Student: The target is a DUF2845 domain-containing protein from Gammaproteobacteria: MRHLVCTALLLASTLANAQSLECYSSERFGTELLKVGDSERAVIEKEPDREVQLETIFGGAAGYRYDFYKRNRTIQVYVRHGVIIRICRVPD

The starting design is a nanobody: QVQLVESGGGLVQAGGSLRLSCTASGYTLSNYFKAWYRQAPGKERELVAAISPDGRTRYADSVKGRFTISRDNTKNTVSLQMDSLKPEDTAVYYCNAPESDIVEFPDRDFWGQGTQVTVSS

Backbone model:
């Protein structure tokens, strides 16, 4: 995937709000549930498809986003300070 | 619920100054990050300046030394002093007050409606 295309689409997505992005306190991975507050190790054990290092608006490291690719959506698991802080579904 | 209201935009000649202000209504945002973004026609929105709750700042390279972000937690206000303005600074300026400093974090964004700044040559 090309970063430039994703950047342009993200601007449109933030203006189009709730239909494009839904976030939850938990998400099921097979028979197991990942929840906000669970350890980063629990995320890594699910074998994410992509790891993205997060940055602060000040230019420093801010943890990681782990992506799980599904048929028609991506599950994004945000981790900071070794724990899950956010779980979202992104269409396509 | 939080609403952000920008003021201070307008038309100014190159070399001039403007001071943008953004006031949050509702709850106090003293522990929030504050930022100014701008978007010119046909361009992507870009970060102009950011300030942390404890006063750490960051500026886009294009505005360093000309713009100063500041916050006044007693008035629930963030400001952008813009000096030595250039035609390239022409844009809609947006106030933003996120709880997280993570870039592109999927959160409920608090954004103002924007204020036009136009710098004539």
């Amino acid at each position: 995937m090309r970063h430039l295309v994703c950047t342009a689409l993200l601007l449109a997505s933030t203006l189009a709000n709730a239909q494009s992005l839904e976030c939850y306190s938990s998400e099921r991975f097979g028979t197991e549930l990942l929840k906000v507050g669970d350890s980063e190790r629990a995320v890594i054990e699910k074998e994410p498809d992509r790891e993205v290092q997060l940055e602060t608006i000040f230019g420093g490291a801010a943890g990681y986003r782990y992506d799980f690719y599904k048929r028609n959506r991506t599950i994004q698991v945000y981790v900071r300070h070794g724990v899950i802080i956010r779980i979202c579904r992104v269409p396509d | 619920q939080v609403q952000l209201v920008e003021s201070g935009g307008g038309l100014v000649q190159a070399g001039g100054s403007l001071r943008l202000s953004c006031t949050a209504s509702g709850y106090t945002l003293s522990n929030y990050f504050k930022a100014w973004y701008r978007q010119a026609p046909g361009k992507e929105r870009e970060l102009v300046a950011a300030i942390s709750p404890d006063g750490r700042t960051r500026y886009a390279d294009s505005v360093k030394g000309r713009f100063t972000i500041s916050r006044d937690n007693t008035k629930n206000t963030v400001s952008l002093q813009m000096d030595s303005l250039k035609p390239e600074d022409t844009a809609v300026y947006y106030c933003n007050a996120p709880e997280s400093d993570i870039v592109e974090f999927p959160d409920r964004d608090f954004w103002g409606q924007g204020t036009q700044v136009t710098v004539s040559s």

How does it sit?

Tutor: All structures and binding changes here come from computer prediction, not from experiment. Numbering runs sequentially along each chain, without an antibody scheme. The binder's CDR1 and CDR2 gather around Ile57 and Phe58 in a target loop. CDR3 pairs its backbone with target Glu55 and Ile57, covers hydrophobic side chains on the strands, and forms salt bridges with target Arg80 and Arg86.

Student: What does the first round's substitution, F33Y in CDR1, do?

Tutor: It is expected to help, and Tyr33 is carried forward. Both rings rest against target Phe58, so the contacts don't reveal what the hydroxyl adds.

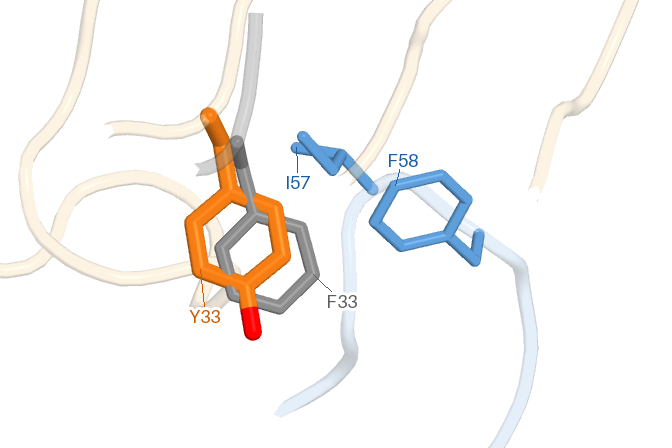
F33Y beside target Ile57 and Phe58, with the old side chain gray, the new orange and the target blue. The close-ups each come from a single predicted structure, whose polar contacts are dashed; some don't hold up in repeat predictions, and the text doesn't count them.

Student: And R58P in CDR2 with P106L in CDR3?

Tutor: The pair ranks far worse, with no reliable pose. Binder Arg58 lies against target Phe58, while Pro106 nestles among target Leu21, Cys23, Tyr78 and Cys88. Adding one proline and removing another could distort either loop.

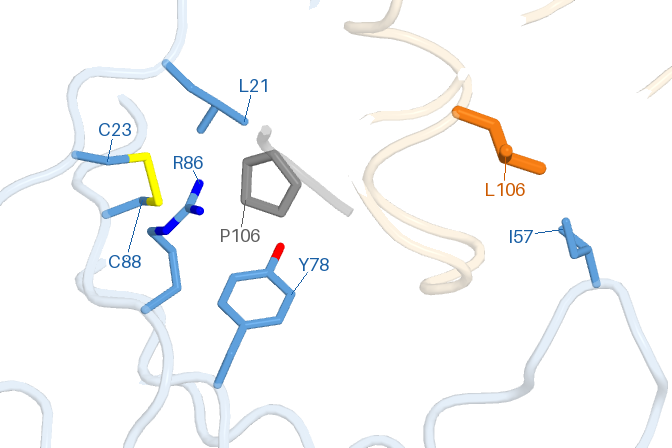
P106L on the earlier pose, with target Leu21, Cys23, Tyr78 and Cys88.

Student: What about R56G in CDR2?

Tutor: Predicted affinity falls. Binder Arg56 covers part of target Phe58, which glycine hardly reaches. That lost cover probably matters, even though Tyr33 gains contact with target Ile57.

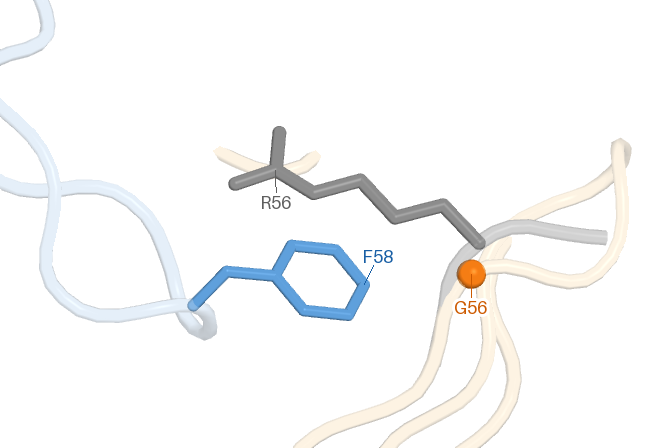
R56G beside target Phe58.

Student: R58K with I102D?

Tutor: These are computed to be highly unfavorable, and the placement becomes uncertain. Ile102 in CDR3 packs against target Leu54, Ala62 and Arg80. Aspartate would put charge into a largely greasy spot, though Lys58 may share the blame.

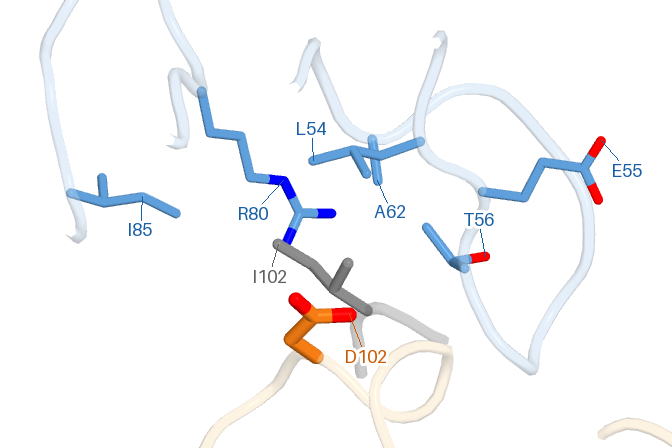
I102D on the earlier pose, with target Leu54, Ala62 and Arg80.

Student: T57Y, in CDR2?

Tutor: It ranks worse. Threonine and tyrosine both merely graze target Phe58, and Tyr33 picks up target Ile57, so the contacts leave the drop unexplained.

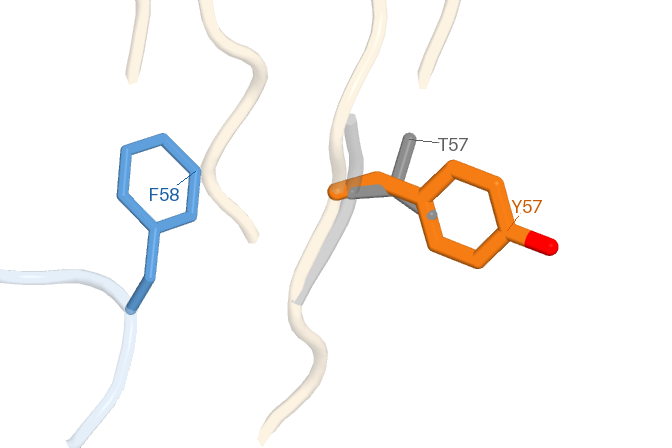
T57Y near target Phe58, with the old binder overlaid on the new pose.

Student: How does P106A fare?

Tutor: It is expected to hurt. Alanine loses proline's hydrophobic contacts and its backbone hydrogen bond to target Arg86. Binder Glu104 finds target Arg65 and Tyr78, but apparently cannot compensate.

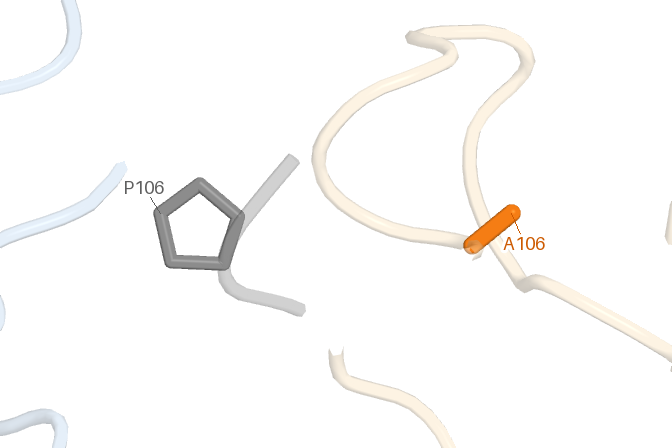
P106A in the new pose, with no target residue close enough to draw.

Student: Y33I together with S52R in CDR2?

Tutor: Predicted affinity falls sharply. Both positions still touch target Phe58, but binder Ala50 loses target Ile57. Removing the ring or crowding the small serine's place could each spoil the fit.

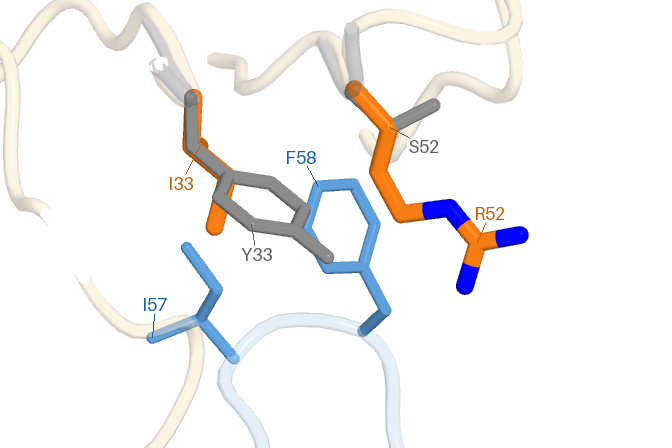
Y33I and S52R in the new pose, by target Ile57 and Phe58.

Student: R56L with F105Q?

Tutor: That design ranks far worse and has no dependable pose. Phe105 in CDR3 lies across target Tyr78, Ile85 and Arg86, a surface that polar glutamine probably covers poorly. The change to binder Arg56, against target Phe58, could contribute too.

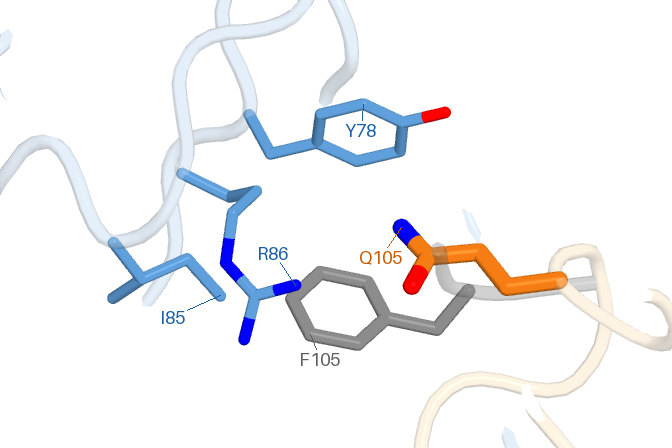
F105Q on the earlier pose, with target Tyr78, Ile85 and Arg86.

Student: D101N and P106G, both in CDR3?

Tutor: They are expected to hurt badly, and no convincing complex emerges. Asparagine lacks the charge for Asp101's salt bridge to target Arg80, while glycine gives up proline's packing and rigidity.

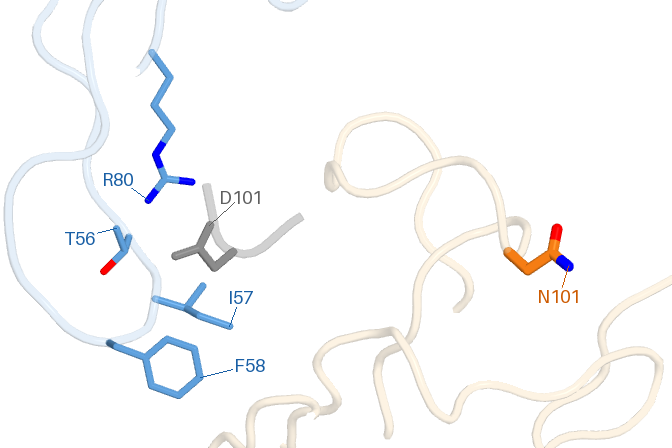
D101N on the earlier pose, with target Thr56, Ile57, Phe58 and Arg80.

Student: And D101G with P106I?

Tutor: This also ranks far worse. The pose shifts, and Ile106 meets target Ile57 instead of proline's patch. Gly101 keeps the backbone hydrogen bond to target Ile57 but loses the salt bridge. New salt bridges elsewhere seem insufficient.

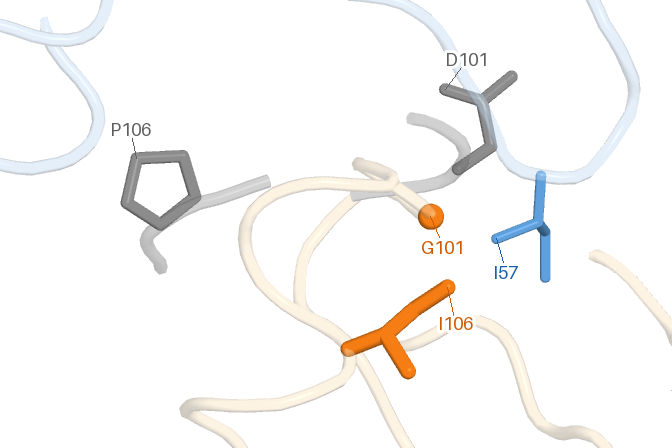
D101G and P106I in the new pose, with target Ile57.

Student: R58H plus F105N?

Tutor: The combination is computed to be very unfavorable, with no trustworthy pose. Asparagine takes away the ring covering target Tyr78 and Ile85, but this round can't separate that from the histidine's effect by target Phe58.

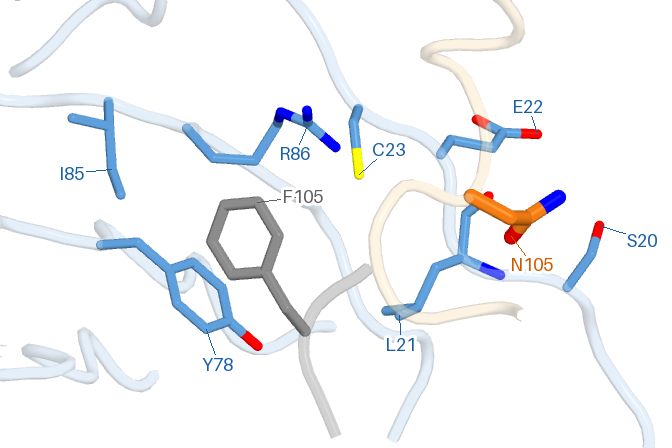
F105N on the earlier pose, with target Tyr78, Ile85 and Arg86.

Student: What if Y33L accompanies P106A?

Tutor: Predicted affinity drops steeply. Ala106 again loses its patch. Leu33 still touches target Phe58, but binder Ala50 loses target Ile57. P106A alone costs less, suggesting that position 33 prefers tyrosine to leucine.

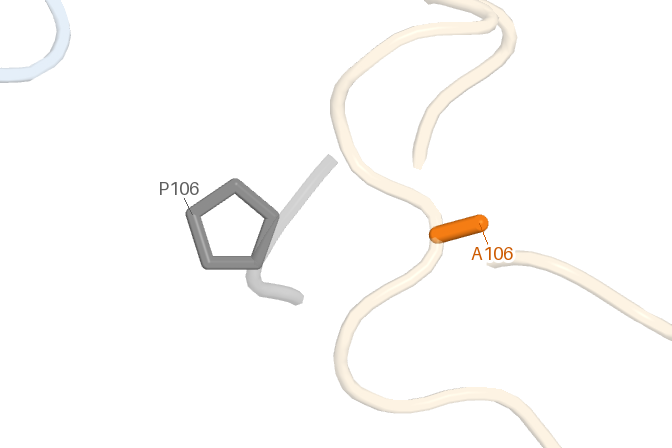
P106A in this pair's pose, with no target residue near enough to draw.

Student: R58H with V103I, in CDR3?

Tutor: This is predicted to bind better and becomes the best design so far. His58 keeps the packing on target Phe58 and adds a hydrogen bond to its backbone. Ile103 retains valine's backbone bond to target Glu55 and now packs against it as well as Thr56 and Ile57. Binder Asp101 also gains hydrogen bonds to target Thr56. Either substitution could be responsible, but histidine is evidently tolerated, which implicates Asn105 in the earlier pair.

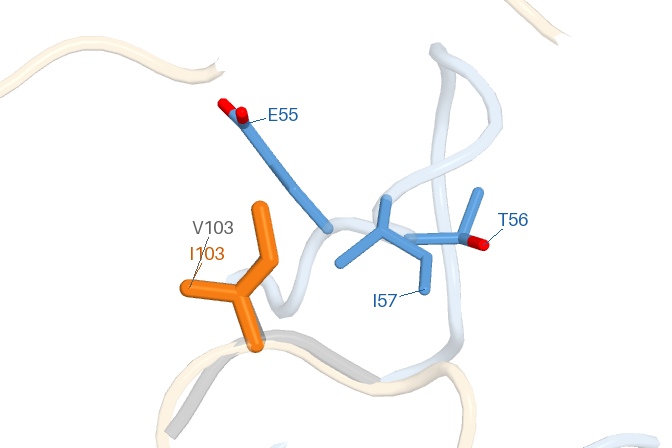
V103I beside target Glu55, Thr56 and Ile57.

Student: S52T and T57A, both in CDR2?

Tutor: They rank far below that design. Thr52 still meets target Phe58, Ala57 has no lasting contact, and binder Tyr33 and Leu47 both lose target Ile57. Small changes may be enough to reshape this cradle.

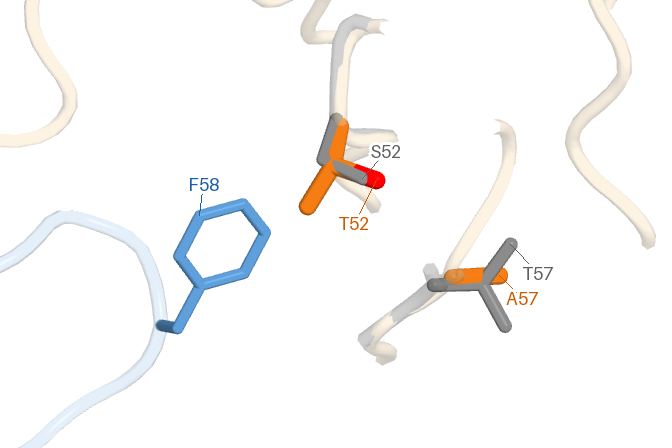
S52T and T57A in the new pose, near target Phe58.

Student: Y33F with H58K?

Tutor: The pair is expected to hurt a great deal. Phe33 misses target Ile57, and Lys58 lacks histidine's hydrogen bond to the backbone of target Phe58. Binder Asp101's bonds to target Thr56 disappear too.

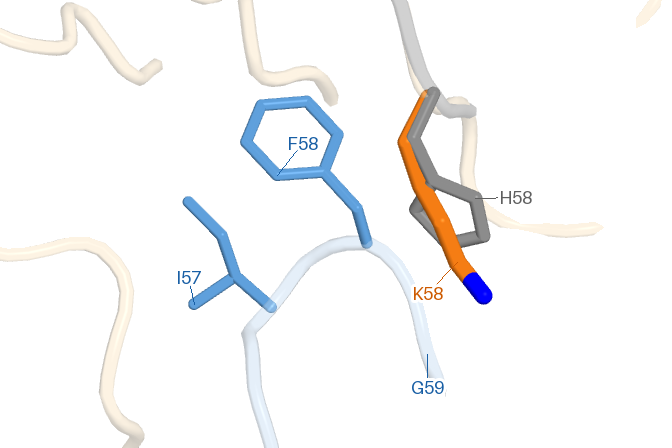
H58K in the new pose, with target Ile57, Phe58 and Gly59.

Student: Y33R and I102V?

Tutor: The design is predicted to bind much worse, and its pose is unresolved. Arginine brings charge to the hydrophobic target Ile57 and Phe58, while valine has less reach toward target Leu54 and Ala62. Either might be the cause.

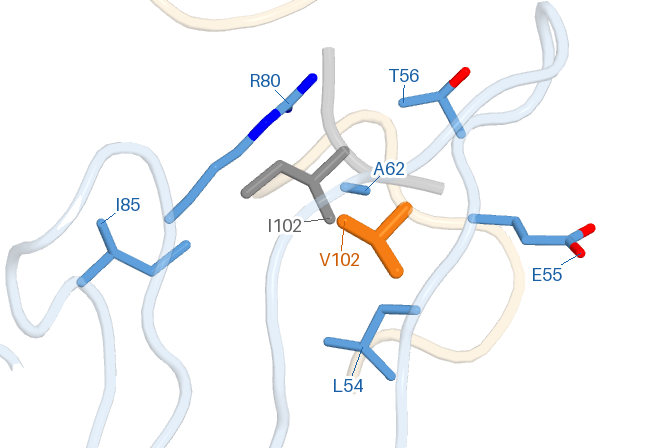
I102V beside target Leu54, Ala62 and Arg80.

Student: E104G with D109E, in CDR3?

Tutor: Predicted affinity rises, and both are kept. Position 104 only brushes target Tyr78 before and after, and neither residue at 109 makes a stable contact. Glycine might ease the loop's turn, but the contacts offer no explanation.

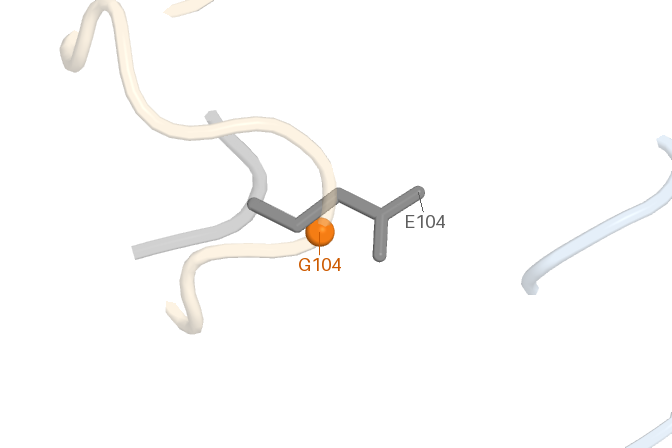
E104G, with no target residue close enough to draw.

Student: I103R with G104A?

Tutor: These are computed to be strongly unfavorable. Arg103 keeps isoleucine's contacts and adds a hydrogen bond to the backbone of target Thr56, but binder Asp101 loses its own bonds to that residue. Ala104 still only skims target Tyr78. The added charge or a stiffer loop may outweigh the new bond.

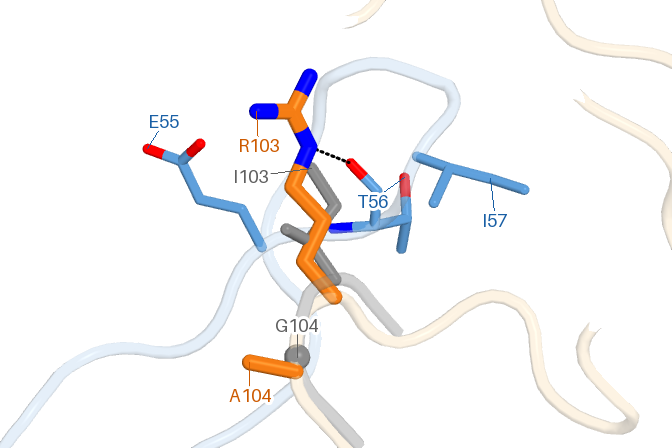
I103R and G104A, with target Glu55, Thr56 and Ile57.

Student: And P106V alone?

Tutor: It ranks far worse. Valine is hydrophobic, yet holds none of proline's contacts. Together with the alanine result, this suggests that the patch needs proline's ring shape or the backbone bend it imposes.

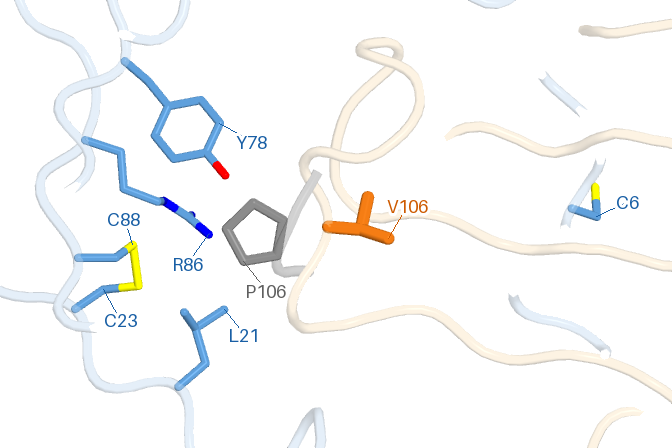
P106V with target Leu21, Cys23, Tyr78, Arg86 and Cys88.

Student: Which design comes out best overall?

Tutor: The one carrying F33Y, R58H, V103I, E104G and D109E, which ranks far better than the start and has a confidently predicted interface: QVQLVESGGGLVQAGGSLRLSCTASGYTLSNYYKAWYRQAPGKERELVAAISPDGRTHYADSVKGRFTISRDNTKNTVSLQMDSLKPEDTAVYYCNAPESDIIGFPDREFWGQGTQVTVSS

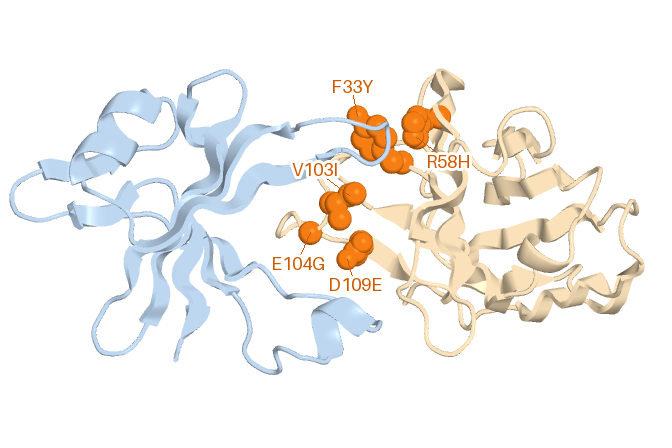
The final complex, target pale blue and binder pale orange, with changed side chains as orange spheres.

Student: So what does this target want from a binder?

Tutor: The predictions favor a close cradle around target Ile57 and Phe58, with binder Tyr33 and His58, small Ala50 and Ser52, and the long side chain of Arg56. In CDR3 they favor acidic Asp101 and Asp107 facing target Arg80 and Arg86, hydrophobic Ile102 and Ile103, aromatic Phe105, and Pro106 against the patch around target Cys23 and Cys88. Gly104 and Glu109 belong to the best design, though their roles are unclear.

The clearest things to avoid are replacing Pro106, trimming Arg56 to glycine and putting tyrosine at binder position 57. Paired substitutions also argue, less directly, against nonaromatic residues at 33, polar ones at 102 or 105, and removing the charge at 101.